The target was the molybdopterin synthase sulfur carrier subunit from an Actinomycetes bacterium: MQQVQVHLFAGARATSSDVIEVSPGTLTSVLEQCIAKYPSLSQAIPQCAYLVNGLTCGDMEQEISAGSRVDVLPRFAGGA

The starting design was an 87-residue helical minibinder: NRRGSSSSSERRVRAIILLALAYLYDFLEKLKRRNGGKDPEIAALEAKIEDVIRKVIDGEASIDELIREFPELIREMPRIVAEIARQ

Here is the predicted structure of the unmutated complex.
């Protein structure tokens, strides 16, 4: 079964790998699977923005299909 | 314009710009580590990228603003642009 590829950028990364493969599910489930594999991501991921197949996604309950790409980007909320 | 309903093309352009900025930020973090993590010029560029990424994600920036701001950001940091070109 094809998985979801999660690409982590810069401050979101806590591994030697830029990509994590996880099972399909909601965006919440996809991100929780990443944290389960690399617990240090629990601090960074909630502060990130997410792209699903190249489109911004703010819906944490959106279903992410097998073969999808999720990009996790630094958000830098409010740091002025 | 971004306000109201977004077109597919506008969302795609924003995503492309966000990804380009994220890759640049990732490269700058790597370059900063090579300099011992204390490069004020890199840090200044990172702060500007952070602000642009935040504005795009929060919907505060239009495509026209992104196109205008990106070249100006590059012009401010000629040493860093030269480092990027060598990679």

The site combined target strand residues, including Phe9, Leu51, Asp71 and Leu73, with loops carrying Ala10, Arg13, Gly54 to Thr56 and Pro74 to Gly78. The binder's first helix lay across the strands, while its second met target Ala49 and Arg75 to Ala77. All structures and effects on binding described here came from computer prediction, not laboratory measurement.

## Design 1: R54L+I57L

On the binder's second helix, Arg54 rested against target Ala77, and Ile57 against target Ala49 and Arg75. The mutations were predicted to be neutral and were not kept. Leu57 preserved the isoleucine's contacts, as a similar hydrophobic side chain might, while Leu54 only grazed target Phe76 to Gly78.

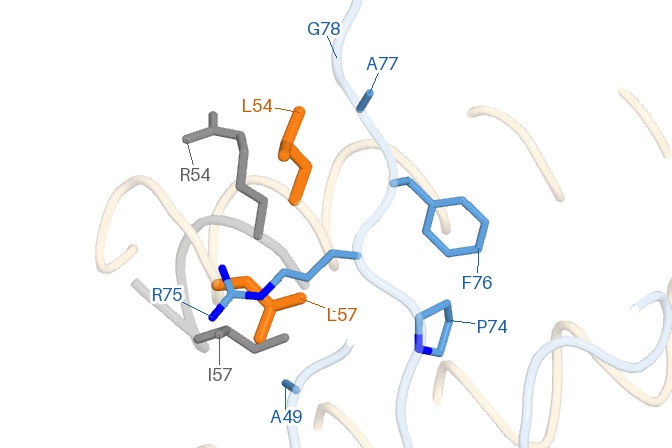
R54L and I57L near target Ala49 and Pro74 to Gly78, with old side chains gray, new ones orange and target residues blue. The close-ups each come from a single predicted structure, whose polar contacts are dashed; the text follows the consensus of the predictions, so the two can differ.

## Design 2: A15Y+I57L

Binder Ala15, in the first helix, touched target Gly54, and Ile57 met target Ala49 and Arg75. This design was superior by the score and became the best so far. Tyr15 reached target Leu51, Gly54 and Asp71 and hydrogen-bonded to Arg69 and Asp71, while Leu57 retained only Ala49. The tyrosine's added contacts may explain the gain, although it was not tested alone.

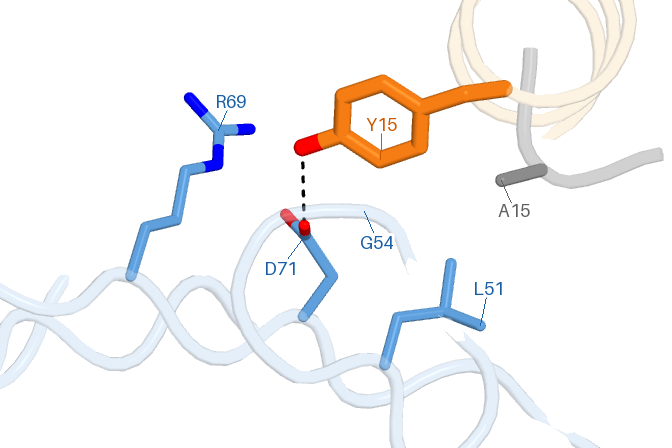
A15Y beside target Leu51, Gly54, Arg69 and Asp71.

## Design 3: D26Q+I53V+R54Y+D58E

Binder Asp26 touched target Phe9 and hydrogen-bonded to the Ala10 backbone. Ile53 and Arg54 leaned on target Phe76, and Asp58 formed a salt bridge with target Arg75. The combination was predicted to be strongly deleterious and was dropped. No reliable binding arrangement emerged, so blame could not be assigned, but disturbing polar anchors on both helices may have been costly.

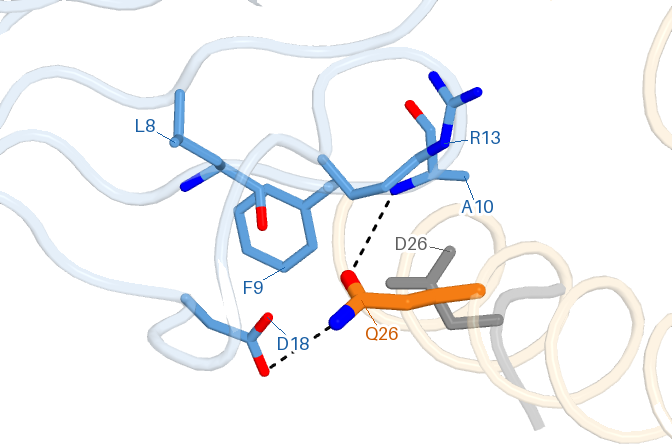
D26Q near target Phe9, Ala10, Arg13 and Asp18.

## Design 4: A22I+R33Y

In the binder's first helix, Ala22 sat against target Phe9, and Arg33 lay near the like-charged target Arg13. The pair was expected to hurt and was discarded. The binder's placement became uncertain. Removing a repulsion should be favorable in itself, so the branched isoleucine may have crowded Phe9.

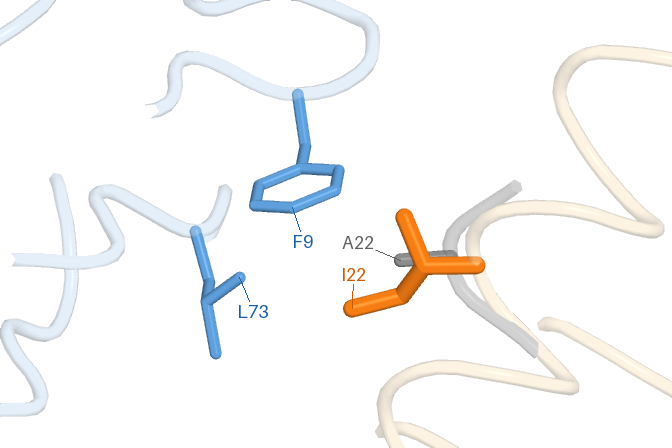
A22I beside target Phe9 and Leu73.

## Design 5: R11F+D26M+E50G+R54Y

Binder Arg11 brushed target Leu55, Asp26 met target Phe9 and the Ala10 backbone, and Glu50 and Arg54 touched target Phe76. The design was far inferior by the score and was set aside. It could not be positioned with confidence. Methionine cannot match aspartate's hydrogen bonding and glycine tends to weaken helices, so either could have contributed.

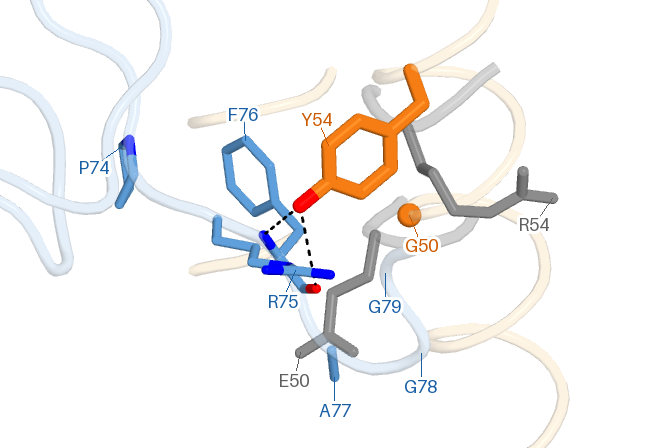
E50G and R54Y along target Pro74 to Gly79.

## Design 6: Y15S+Y25H+E83R

Binder Tyr15 contacted target Leu51, Gly54, Arg69 and Asp71, and Tyr25 touched target Ala10 and Phe76. Glu83, in the third helix, had no stable target contact. These mutations were predicted to be beneficial and were carried forward.

Ser15 touched target Leu55 and hydrogen-bonded to the Thr56 backbone, His25 kept only Phe76, and Arg83 stayed off the interface. Binder Arg11 also bonded to that backbone, Arg12 reached target Leu55, and Ala22 gained target Leu73. A small residue at 15 may have let the helix settle against this loop, trading the tyrosine's contacts for a different set.

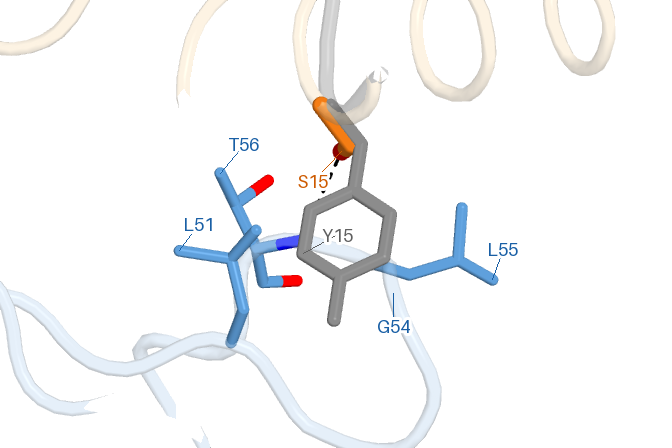
Y15S near target Leu51 and Gly54 to Thr56, with the old binder superimposed on the new pose.

## Design 7: S15M+L18M+Y23F+R54E

Binder Ser15 held target Leu55 and Thr56, while Leu18 skimmed target Thr56 and Leu73. Tyr23 touched target Phe9 and hydrogen-bonded to Arg69, and Arg54 met target Ala77. The set was expected to hurt badly and was not retained. No dependable complex was modelled. Removing the hydroxyls at 15 and 23, both used in hydrogen bonds, was one plausible cause.

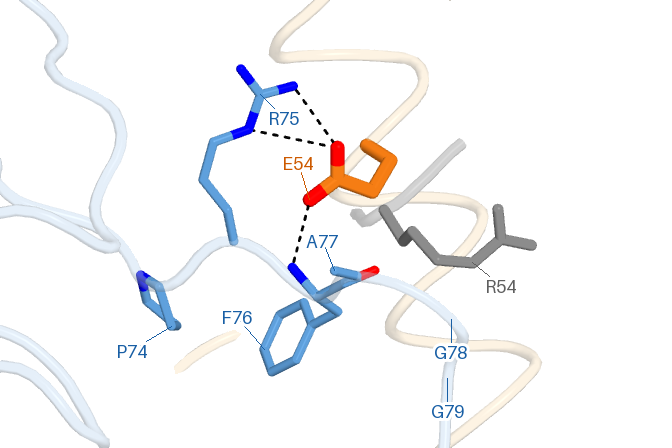
R54E beside target Pro74 to Gly79.

## Design 8: R12E+L19E+R54K

Binder Arg12 lay against target Leu55, Leu19 against target Phe9 and Asp71, and Arg54 against target Ala77. By the score, this design was much inferior, and it was abandoned. Its binding geometry was unresolved. Glu19 was the likeliest problem, since it would put a negative charge between a hydrophobic ring and an acidic side chain.

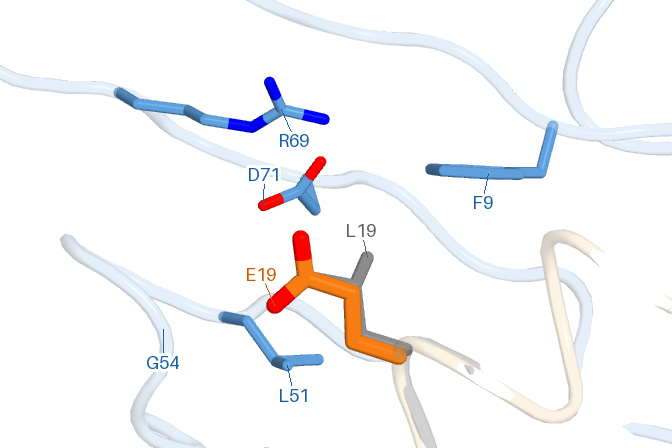
L19E near target Phe9, Leu51 and Asp71, with the variant superimposed on the earlier pose.

## Design 9: S15I+Y23F+D26E+R54S

Binder Ser15 hydrogen-bonded to the target Thr56 backbone, and Tyr23 to target Arg69. Asp26 engaged the target Ala10 backbone and Arg13, while Arg54 touched target Ala77. A strongly deleterious effect was predicted, so the best design so far stood. The binder again lacked a trustworthy placement. As in design 7, both hydroxyls were gone, and glutamate's extra length may also have misaligned the acid at 26.

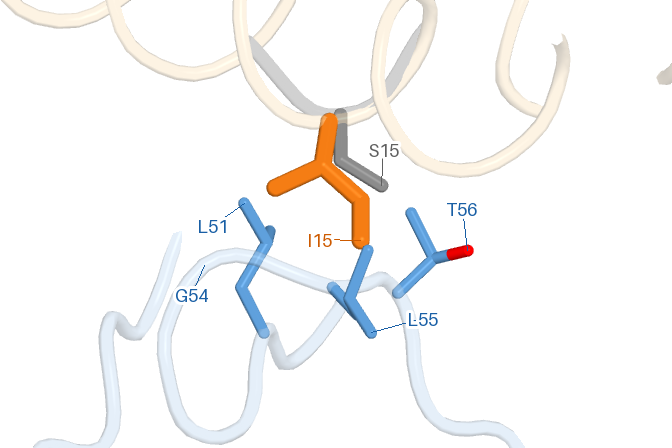
S15I near target Gly54 to Thr56, with the variant superimposed on the earlier pose.

## Design 10: F27Y+E29V

Neither Phe27 nor Glu29, both in the binder's first helix, touched the target consistently. The prediction was neutral, and the pair was not adopted. Tyr27 remained out of contact and Val29 only grazed target Ala10, consistent with the interface changing little.

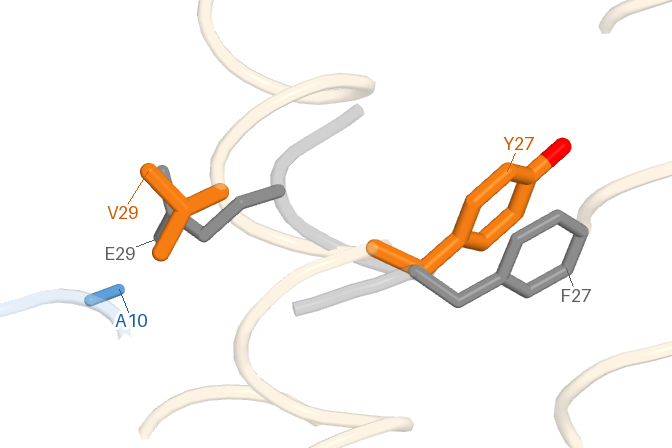
F27Y and E29V, shown with target Ala10.

## Design 11: I53M+P71A

Binder Ile53 rested on target Phe76, while Pro71, in the third helix, made no lasting target contact. Together the mutations were expected to help, and both were kept. Met53 still met Phe76 and Ala71 stayed away, while binder Arg54 lost target Ala77 and Leu57 lost target Arg75. These contacts did not explain the gain. Flexible methionine may fit the ring better, or alanine may favor the helix.

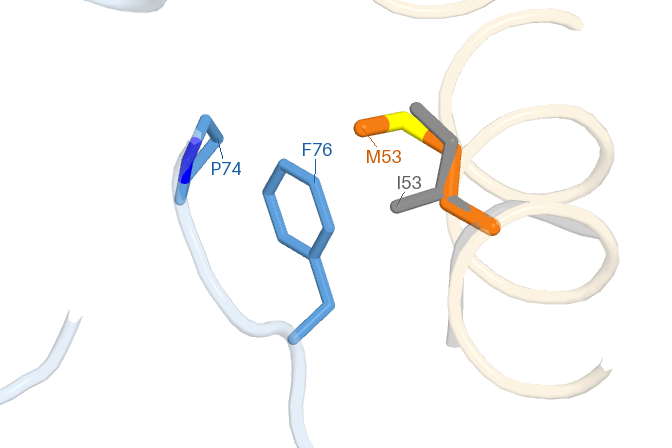
I53M beside target Pro74 and Phe76.

## Design 12: R2P+E29V+P40R+R86A

Binder Arg2 in the opening loop, and Glu29, Pro40 and Arg86 in the three helices, all lacked steady target contacts. The design proved superior by the score and became the best so far. Only Val29 joined the interface, nestling against target Ala10. That small hydrophobic contact may have contributed, but E29V had also appeared in the neutral design 10, so the distant mutations could have mattered too.

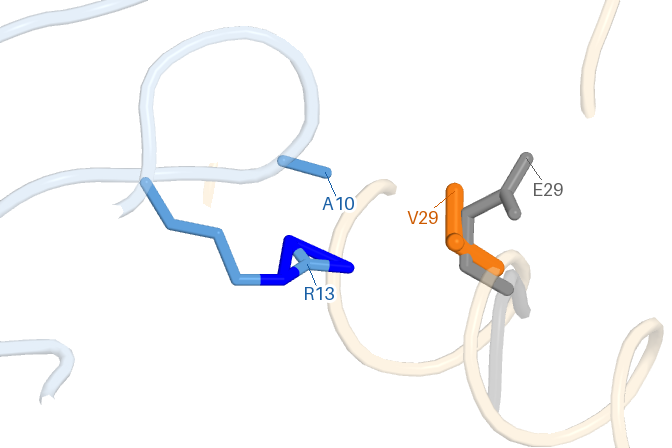
E29V near target Ala10 and Arg13.

## Design 13: H25E+N35S

Binder His25 touched target Phe76, and Asn35 lay off the interface. The pair was predicted to be deleterious and was dropped. Glu25 still met Phe76, Ser35 made no steady contact, and binder Leu57 regained target Arg75. A carboxylate was probably a poorer partner for the phenyl ring than histidine had been.

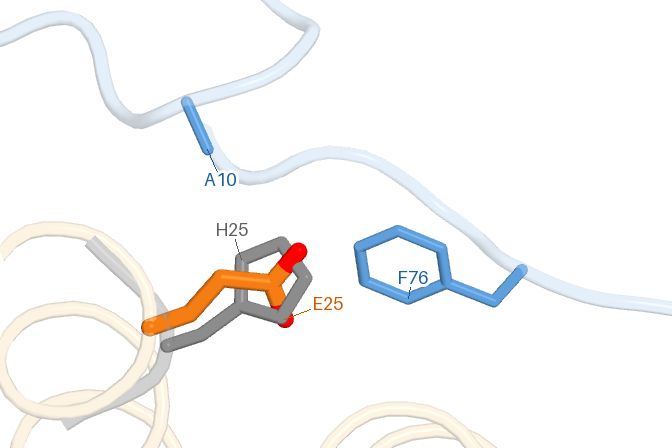
H25E beside target Ala10 and Phe76.

## Design 14: R3D+S5G+H25Y+R34A

Of binder Arg3, Ser5, His25 and Arg34, only His25 held a target contact, with Phe76. The mutations were expected to help and were all carried forward. The restored Tyr25 spanned target Ala10 and Phe76, the other new residues stayed clear, and binder Asp26 lost target Phe9. The larger ring plausibly bridged the two loops better, which suggests that design 6 had not owed its gain to histidine.

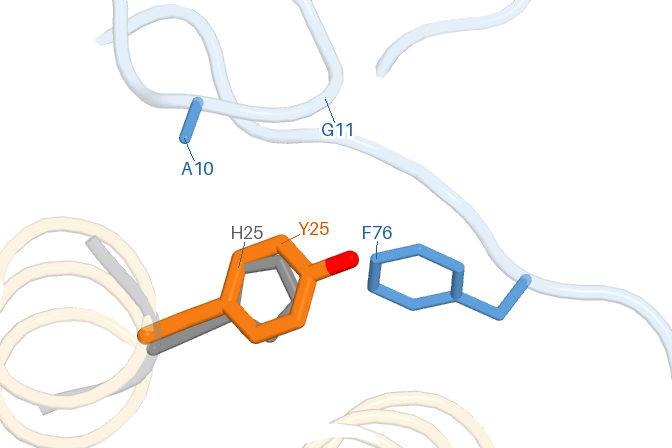
H25Y near target Ala10, Gly11 and Phe76.

## Design 15: Y25F+E50L

Binder Tyr25 touched target Ala10 and Phe76, and Glu50 also lay against Phe76. This design was inferior by the score and was not kept. Phe25 retained Ala10 but exchanged Phe76 for target Pro74, Leu50 touched Pro74 and Phe76, and binder Met53 lost Phe76. The more hydrophobic pair seemed to disturb the fit around that ring.

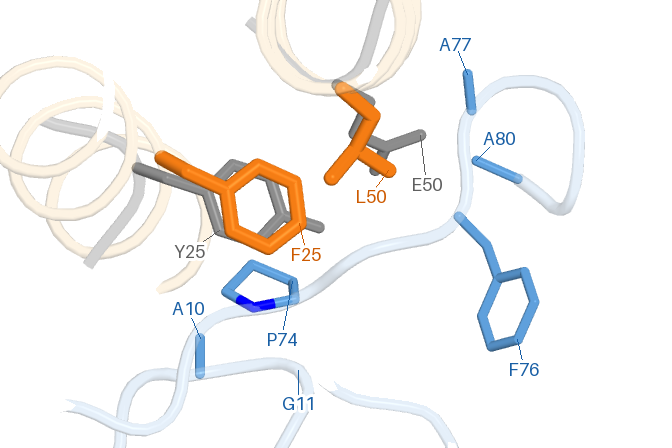
Y25F and E50L near target Ala10, Pro74 and Phe76.

## Design 16: L19F+A22Y+Y25W+L57K

Binder Leu19 contacted target Phe9, Leu51 and Asp71, and Ala22 met target Phe9 and Leu73. Tyr25 touched target Ala10 and Phe76, and Leu57 target Ala49 and Arg75. The set was predicted to be severely deleterious and was discarded. No convincing arrangement was found. The enlarged side chains probably overfilled the interface, and Lys57 may have repelled Arg75.

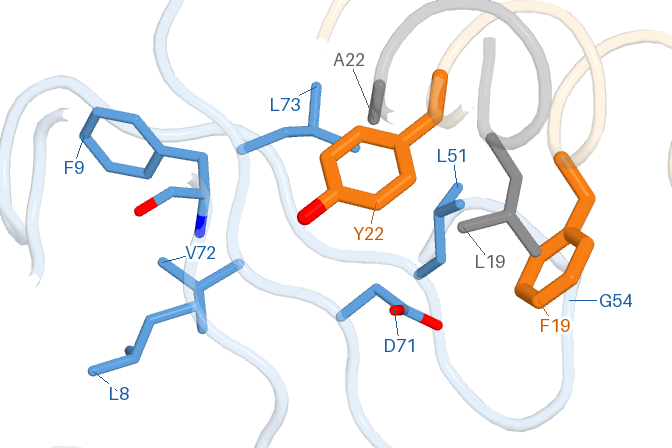
L19F and A22Y near target Phe9, Leu51, Asp71 and Leu73.

## The resulting binder

Design 14 was the best overall, far superior to the start by the score and with a confidently predicted interface: NPDGGSSSSERRVRSIILLALAYLYDFLVKLKRANGGKDREIAALEAKIEDVMRKVLDGEASIDELIREFAELIREMPRIVARIAAQ

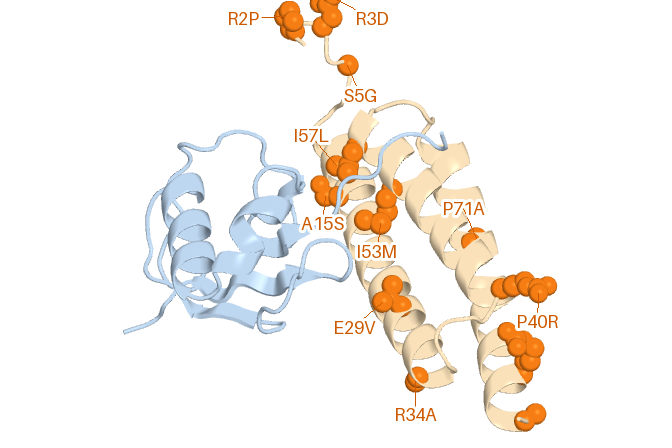
The final complex, with the target pale blue, the binder pale orange and side chains that differ from the start as orange spheres.

The predictions favored a compact hydrophobic center, with binder Leu18, Leu19 and a small Ala22 covering target Phe9, Leu51 and Leu73. Around target Phe76 they favored binder Tyr25, Glu50 and Met53, with Val29 on target Ala10 and Leu57 on target Ala49 and Arg75.

Polar side chains framed this center. Binder Arg11 and Ser15 hydrogen-bonded to the target Thr56 backbone, and Tyr23 to target Arg69. Asp26 engaged the target Ala10 backbone and Arg13, while Lys30 and Asp58 formed salt bridges with target Asp18 and Arg75, respectively.

The predictions argued against bulk at binder position 22, acids at 19 or 25, and replacing Asp26 or removing the hydroxyls at 15 and 23 together. Because mutations always came in groups, each of these preferences remained an inference.